Nanobody design against an Imm45 family immunity protein

The surface that the binder covered on its target, an Imm45 family immunity protein from Acinetobacter rudis, was a patch of beta strands bordered by loops, with aromatic side chains lying among basic ones. The binder was a nanobody of 126 residues. All structures and binding effects described here were computed, and would need confirming by experiment.

Target sequence: MWQLLEECERDLVWSGTVLRIFIKHKTEFYYTDQIVDLMFFNNPFCDYGSIGLIMISGAKAGYVELMFPPEAYGLDTLYAIQKSWLVDNLHEHLHLDKANDKVFIKDNISVLPFI

Starting nanobody: QVQLQESGGGLVQAGGSLRLSCAASGSSSFYPLMGWYRQAPGKEREFVAGIDYFDNTKYADSVKGRFTISRDNAKNTVYLQMNSLKPEDTAVYYCAVSPNVDSTGFDALESEDAYWGQGTQVTVSS

Folding the sequences together gives this model.
Amino acid sequence: MWQLLEECERDLVWSGTVLRIFIKHKTEFYYTDQIVDLMFFNNPFCDYGSIGLIMISGAKAGYVELMFPPEAYGLDTLYAIQKSWLVDNLHEHLHLDKANDKVFIKDNISVLPFI
Amino acid sequence: QVQLQESGGGLVQAGGSLRLSCAASGSSSFYPLMGWYRQAPGKEREFVAGIDYFDNTKYADSVKGRFTISRDNAKNTVYLQMNSLKPEDTAVYYCAVSPNVDSTGFDALESEDAYWGQGTQVTVSS
């Protein structure tokens, strides 16, 4: 059901996909010893090219944590994020420690685009 | 596939100490839950100690205060420091790890997705 992000076989990550992050780094200004869930979402006012991550658990549920930069998108689509980009860049963009903060991705996608 | 390499068992006199180690290797590199179980001849396997990724611990009542579980996340290794050993601690000790991120309790170490070591014998002589 859940896989480590870097161990996941998929090449692209679509809206509605959920991440679970185990946060263990020791900083006064960030999460400590927490599990947080985030979801990939589309900006409803853009048809494509506006994918981000929104928190769906904890006290900050509903807060947008990241809007993906153009280089994160799949080469042949503006509706999905490259898994390889996430492996290489997500920790930096979310201010996580790659050695201690582990990111999981859920295997099943709840909805795929019809268009 | 996951491989668990246990070490540190052996024969020791009552009152002595042993330190068990269990290193996990294979296709997965992260286990939220790690723990130790033991089985004496003619008895059911029993929980000894568990540790989660945030170093929260749980111990069987029979070992509380004598055994200490710890983990090294960089090495994917769980340890069991066993002090003040008694003859009734004699058993095969099994390490267990779980990749399960949905569970809120150490019962996930007993689930079908948990991985188990081959066991290491601990014998405590009187």

Numbering ran sequentially along each chain and followed no antibody scheme. In the starting model, all three binder loops met target F22. From CDR1, F30 lay against target L4, F22, K102 and F104, P32 touched F22, and S29 hydrogen-bonded to target E7. From CDR2, Y53, F54 and D55 gathered around target K24. From CDR3, V101 and D102 reached target W2 and R20. Each step made one or two swaps in the best design so far, called the reference, and was judged against it.

Step 1. N56E was a predicted gain for binding. This CDR2 position had no steady contact with the target as either asparagine or glutamate, and nearby binder F54 lost its contact with target D33. An extra negative charge may have suited a patch rich in lysine and arginine, but no direct contact explained the gain. The swap was carried forward.

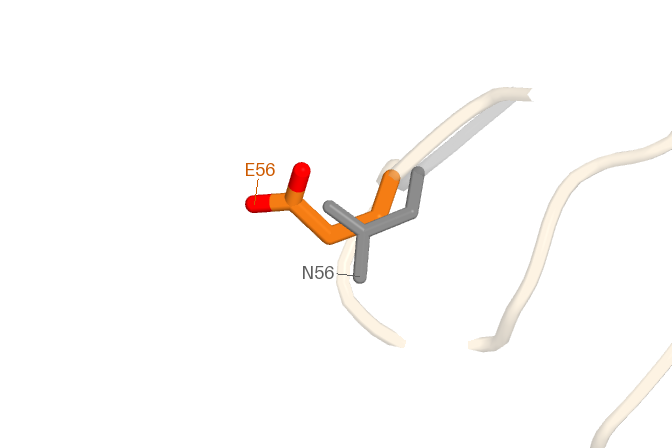
N56E, with the old side chain gray and the new one orange; target residues, blue in the close-ups, were too distant to be drawn here. The close-ups each come from a single predicted structure, whose polar contacts are dashed; a bond that most other predictions lack is treated as absent in the text.

Step 2. Against the target, the D102E+S103D variant was predicted to perform better than the reference. In CDR3, D102 had made a hydrogen bond to target W2 and a salt bridge with target R20, whereas the longer glutamate only grazed them. Position 103 made no steady contact before or after, and binder T104 gained packing against target F22. That packing or the added charge may have outweighed the lost bonds, though neither swap could be credited alone. Both entered the reference.

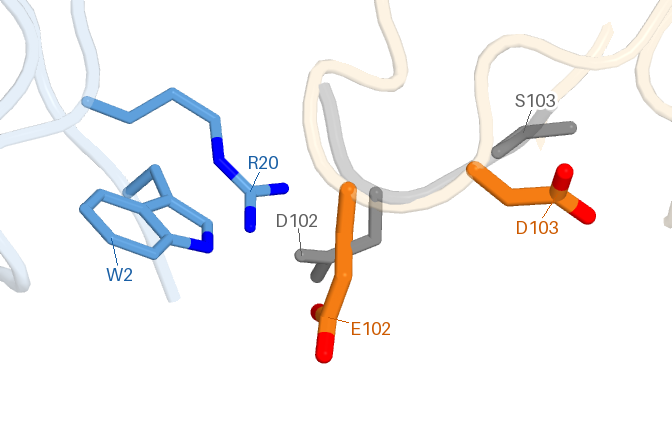
D102E+S103D beside target W2 and R20.

Step 3. T104I+D107F, within CDR3, strongly disfavored predicted binding. Binder T104 had rested on target F22 and I35, while D107 had no steady partner. The variant could not be placed on the target with confidence, so there were no new contacts to read. Extra bulk at 104 or the exchange of an acid for an aromatic ring at 107 could have been responsible, and neither was kept.

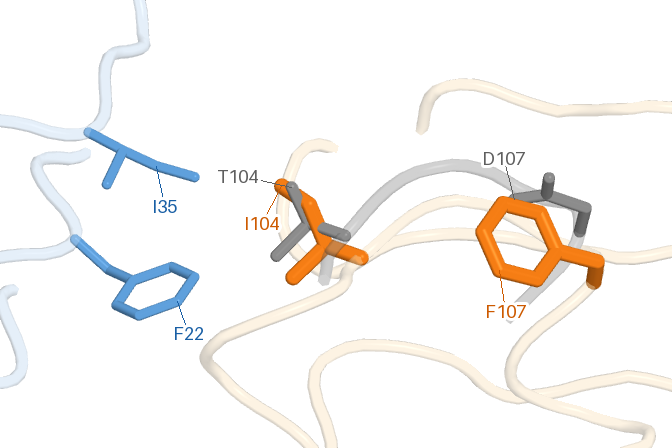
T104I+D107F with target F22 and I35.

Step 4. F30K+Y53A was a large loss for computed binding. In the reference, binder F30 lay against target F22, K102 and F104. Binder Y53 leaned on target K24 and K102, made a backbone hydrogen bond to K24 and bonded to the backbone of target N100. No reliable pose emerged for the variant. It had lost two rings and gained a positive charge at a position facing a target lysine, any of which could have hurt.

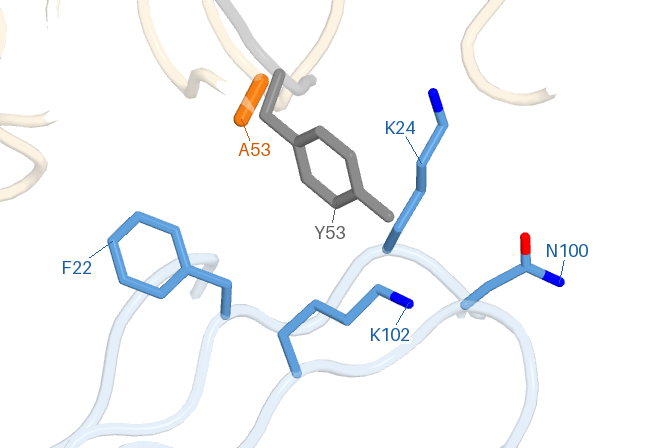
Y53A, laid onto the reference pose, with target F22, K24, N100 and K102.

Step 5. The Y53D+F54M variant performed far worse than the reference in the prediction. Binder F54 had nestled among target F22, I23, K24, Q34 and I35, and with both CDR2 rings replaced the model found no convincing arrangement. Aspartate might seem a natural partner for the two target lysines, but the tyrosine had packed against them. Charge and a flexible methionine were probably poor substitutes for two broad, flat side chains.

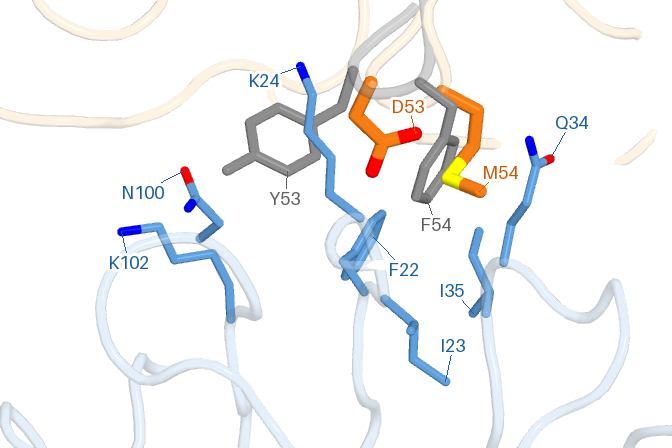
Y53D+F54M, laid onto the reference pose, among target F22, I23, K24, Q34, I35, N100 and K102.

Step 6. F30W, in CDR1, weighed heavily against modelled binding. Tryptophan kept the contact with target K102 but lost those with target F22 and F104. Elsewhere, binder E102 gained a salt bridge with target K106, and binder E56 lost a hydrogen bond to target Q34. As a lone swap, this showed that aromatic character was not enough at position 30. The larger ring apparently could not settle against the two target phenylalanines.

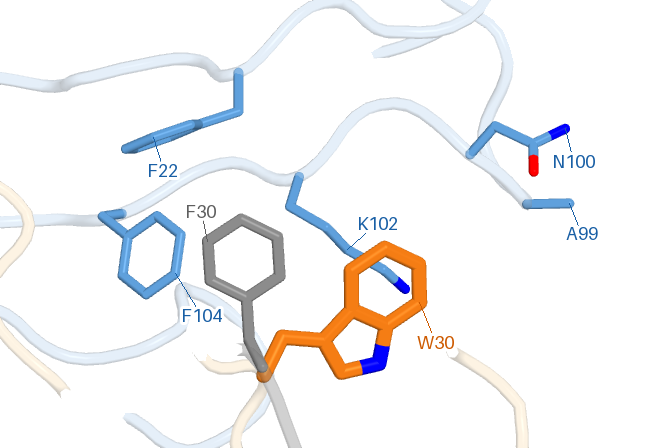
F30W with target F22, A99, N100, K102 and F104.

Step 7. F30L+Y53L was a large predicted loss. Leucine kept both positions hydrophobic, yet the variant had no dependable pose. The contacts of binder F30 with the target phenylalanines, and of Y53 with the target lysines and N100 backbone, may have needed the reach and flatness of a ring. The cost could not be divided between the two swaps.

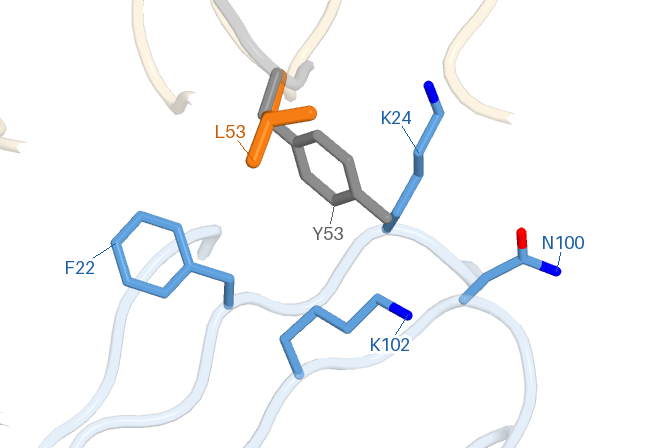
Y53L, laid onto the reference pose, near target F22, K24, N100 and K102.

Step 8. The T104V variant was computed to perform about on par with the reference. Valine has nearly the shape of threonine, with a methyl in place of the hydroxyl, and it sat against the same target residues, F22 and I35. The hydroxyl therefore seemed to contribute little at this CDR3 position. The reference remained the design from step 2.

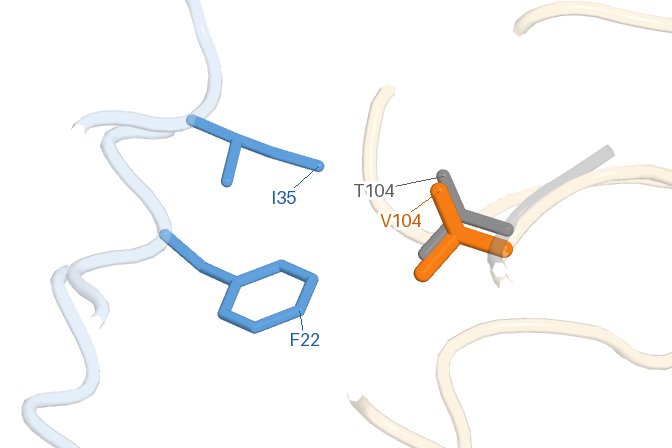
T104V beside target F22 and I35.

Step 9. L33I+T104V, in CDR1 and CDR3, favored predicted binding to the target. Binder V104 again rested on target F22 and I35, while position 33 had no steady target contact with either side chain. Since T104V alone had been neutral, the comparison pointed to L33I, by itself or in concert with the valine. A beta-branched residue might have steadied CDR1, but the contacts did not reveal a cause. Both swaps were carried forward.

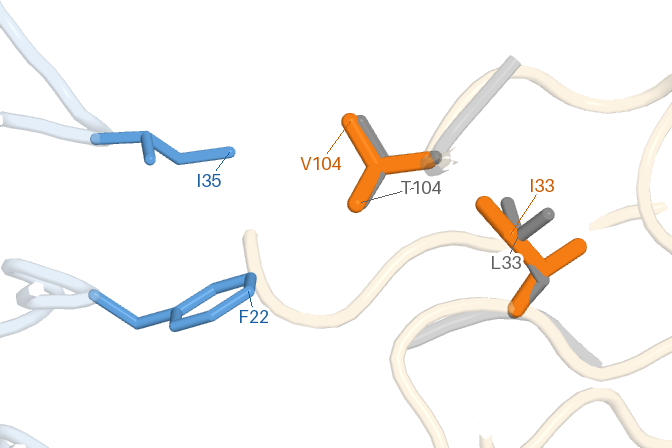
L33I+T104V with target F22 and I35.

Step 10. F30I+D55W was a severe loss for modelled binding. It removed both the CDR1 ring that met target F22, K102 and F104 and the CDR2 carboxylate that formed a salt bridge with target K24. The resulting complex was too uncertain to interpret. Either removal, or the bulk of the tryptophan, could have accounted for the drop.

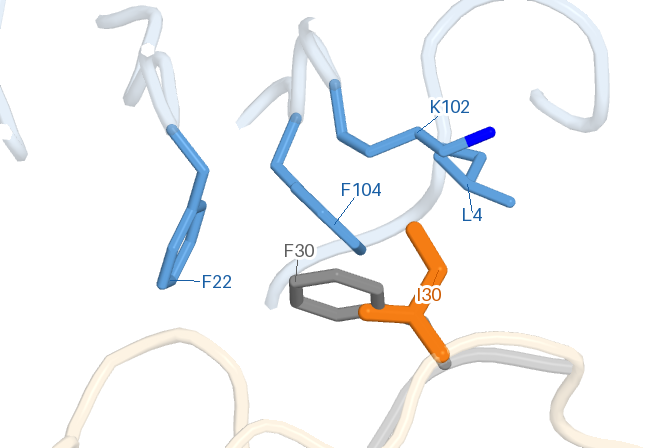
F30I, laid onto the reference pose, with target L4, F22, K102 and F104.

Step 11. Against the target, the Y53F variant was predicted to do worse than the reference. Phenylalanine kept the packing against target K24 and K102 and the backbone hydrogen bond to K24. It also touched target F22, and binder E102 gained a hydrogen bond to target W2. What disappeared was the bond to the backbone of target N100, which suggested that the tyrosine hydroxyl was worth more than those additions. Y53 stayed.

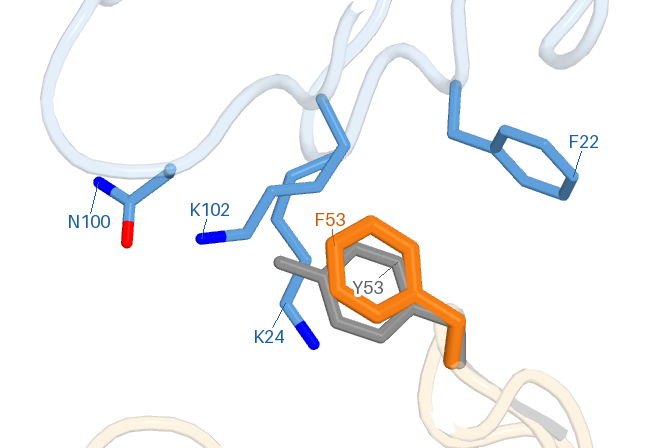
Y53F among target F22, K24, N100 and K102.

Step 12. F54Y+E102R, in CDR2 and CDR3, strongly disfavored computed binding. The first swap added a hydroxyl to the ring lodged by target F22 and I35. The second reversed the charge of a residue that had brushed target W2 and R20. No trustworthy pose was found, so repulsion from R20 and a poor fit of the hydroxyl both remained possible explanations.

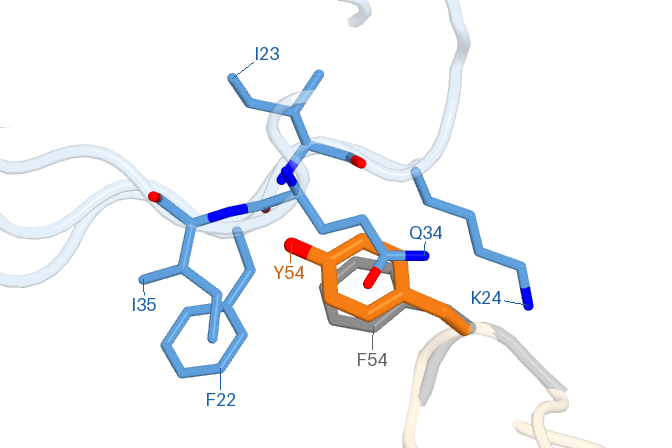
F54Y, laid onto the reference pose, with target F22, I23, K24, Q34 and I35.

Step 13. Y53F+F54Y was a large loss for predicted binding. In effect, a hydroxyl moved from one CDR2 ring to the next. Position 53 again lost its bond to target N100 and touched target F22, and binder E102 again bonded to target W2. Binder Y54 gained a hydrogen bond to the backbone of target Q34 but no longer packed against I35. The two ring sites evidently were not interchangeable.

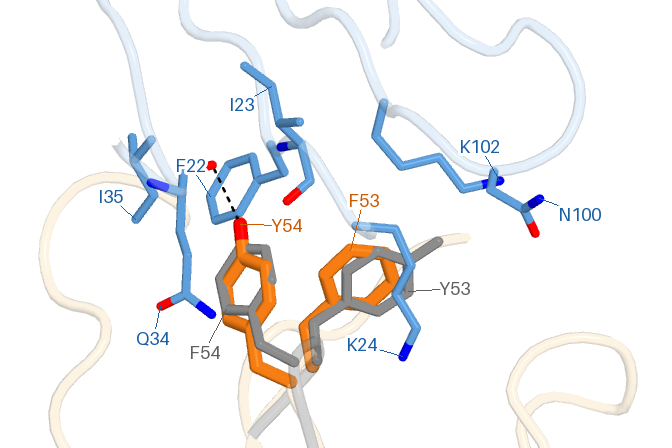
Y53F+F54Y with target F22, I23, K24, Q34, I35, N100 and K102.

Step 14. The F54Y+V104W variant fared far worse than the reference in the model. Binder F54 and V104 had both rested against target F22 and I35, and the variant could not be positioned reliably. Enlarging two side chains that shared one small hydrophobic surface may have crowded it, although the tryptophan was not tested alone.

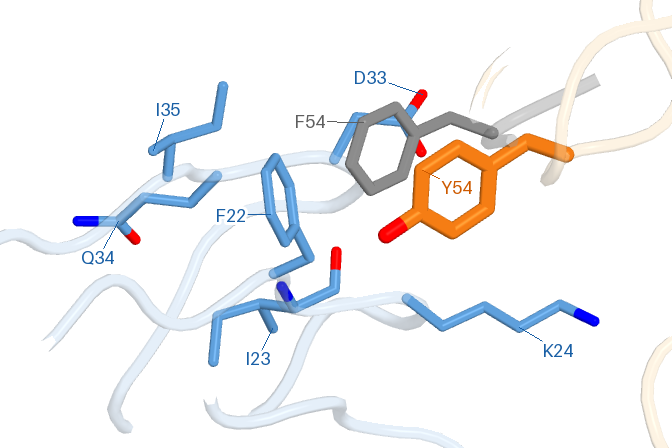
F54Y with target F22, I23, K24, D33, Q34 and I35.

Step 15. E56N+E102D, which restored two starting residues, disfavored predicted binding. Binder N56 hydrogen-bonded to target Q34, which the glutamate had only skimmed, and D102 recovered its hydrogen bond to target W2 and its salt bridge with R20. The contacts looked richer and so did not explain the loss. The result did agree with steps 1 and 2, and both glutamates stayed.

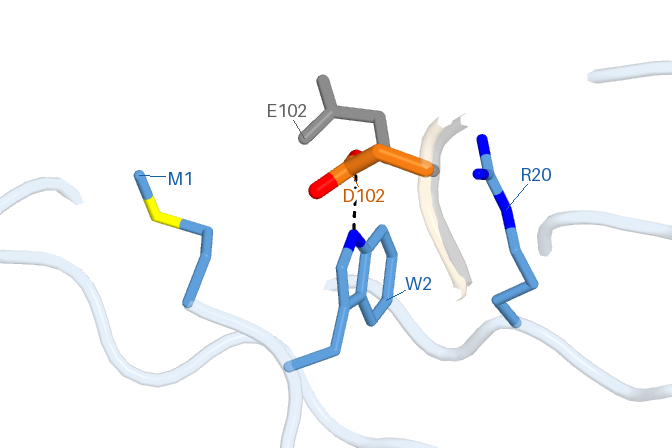
E102D beside target M1, W2 and R20.

Step 16. F54Y on its own was a loss for computed binding. The tyrosine hydrogen-bonded to the backbone of target I23 and Q34 and still lay against I23, K24 and Q34, but it gave up F22 and I35. Contact with target I35 had also gone in step 13. Satisfying the hydroxyl probably drew the ring away from its hydrophobic partners, which fitted the poor predictions for every variant carrying F54Y.

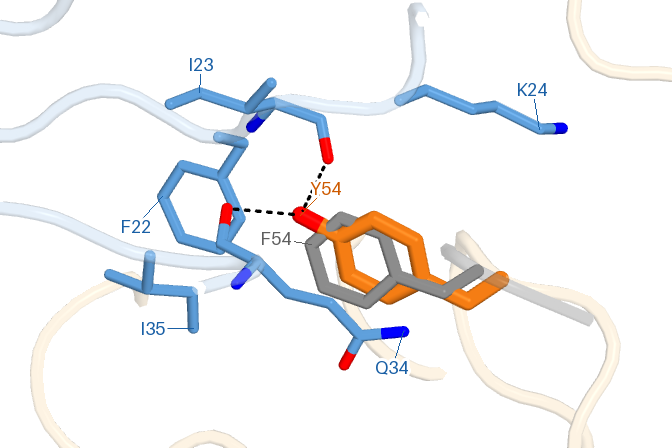
F54Y among target F22, I23, K24, Q34 and I35.

The best design overall was the one from step 9, carrying L33I+N56E+D102E+S103D+T104V. Its predicted binding was far better than that of the starting nanobody, and its interface was modelled with moderate confidence.

Final nanobody: QVQLQESGGGLVQAGGSLRLSCAASGSSSFYPIMGWYRQAPGKEREFVAGIDYFDETKYADSVKGRFTISRDNAKNTVYLQMNSLKPEDTAVYYCAVSPNVEDVGFDALESEDAYWGQGTQVTVSS

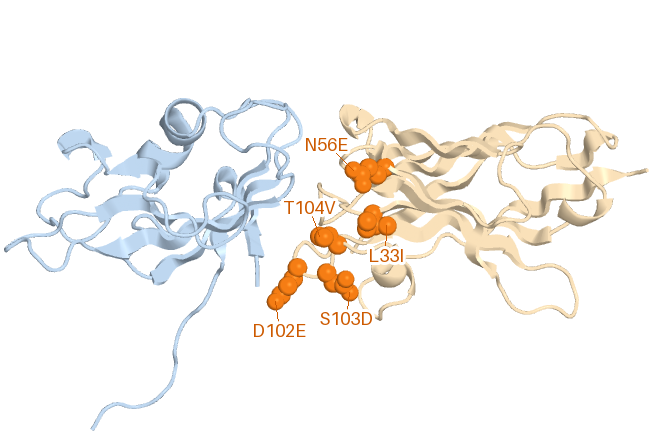
The whole final complex, with the target pale blue, the binder pale orange and the side chains that differed from the start shown as orange spheres.

The predictions favored a binder that covered target F22 and its neighbors with closely fitted hydrophobic side chains. That meant phenylalanine at binder position 30, against target F22, K102 and F104, and phenylalanine at 54, reaching target F22 and I35. At 53 they favored tyrosine, with its ring on the target lysines and a hydrogen bond to the N100 backbone. Binder P32 on target F22, V101 on target W2, F22 and F104, and D55 paired with target K24 also carried the interface, though none was tested alone. At binder position 104, a small branched residue, threonine or valine, sufficed.

Around that core, the predictions favored isoleucine at binder position 33 and the acidic set E56, E102 and D103, despite their having little direct contact with the target. They argued against tryptophan at 30, removing the hydroxyl at 53 and adding one at 54. They also went against every paired swap that replaced one of those three rings or brought large hydrophobic side chains into CDR3.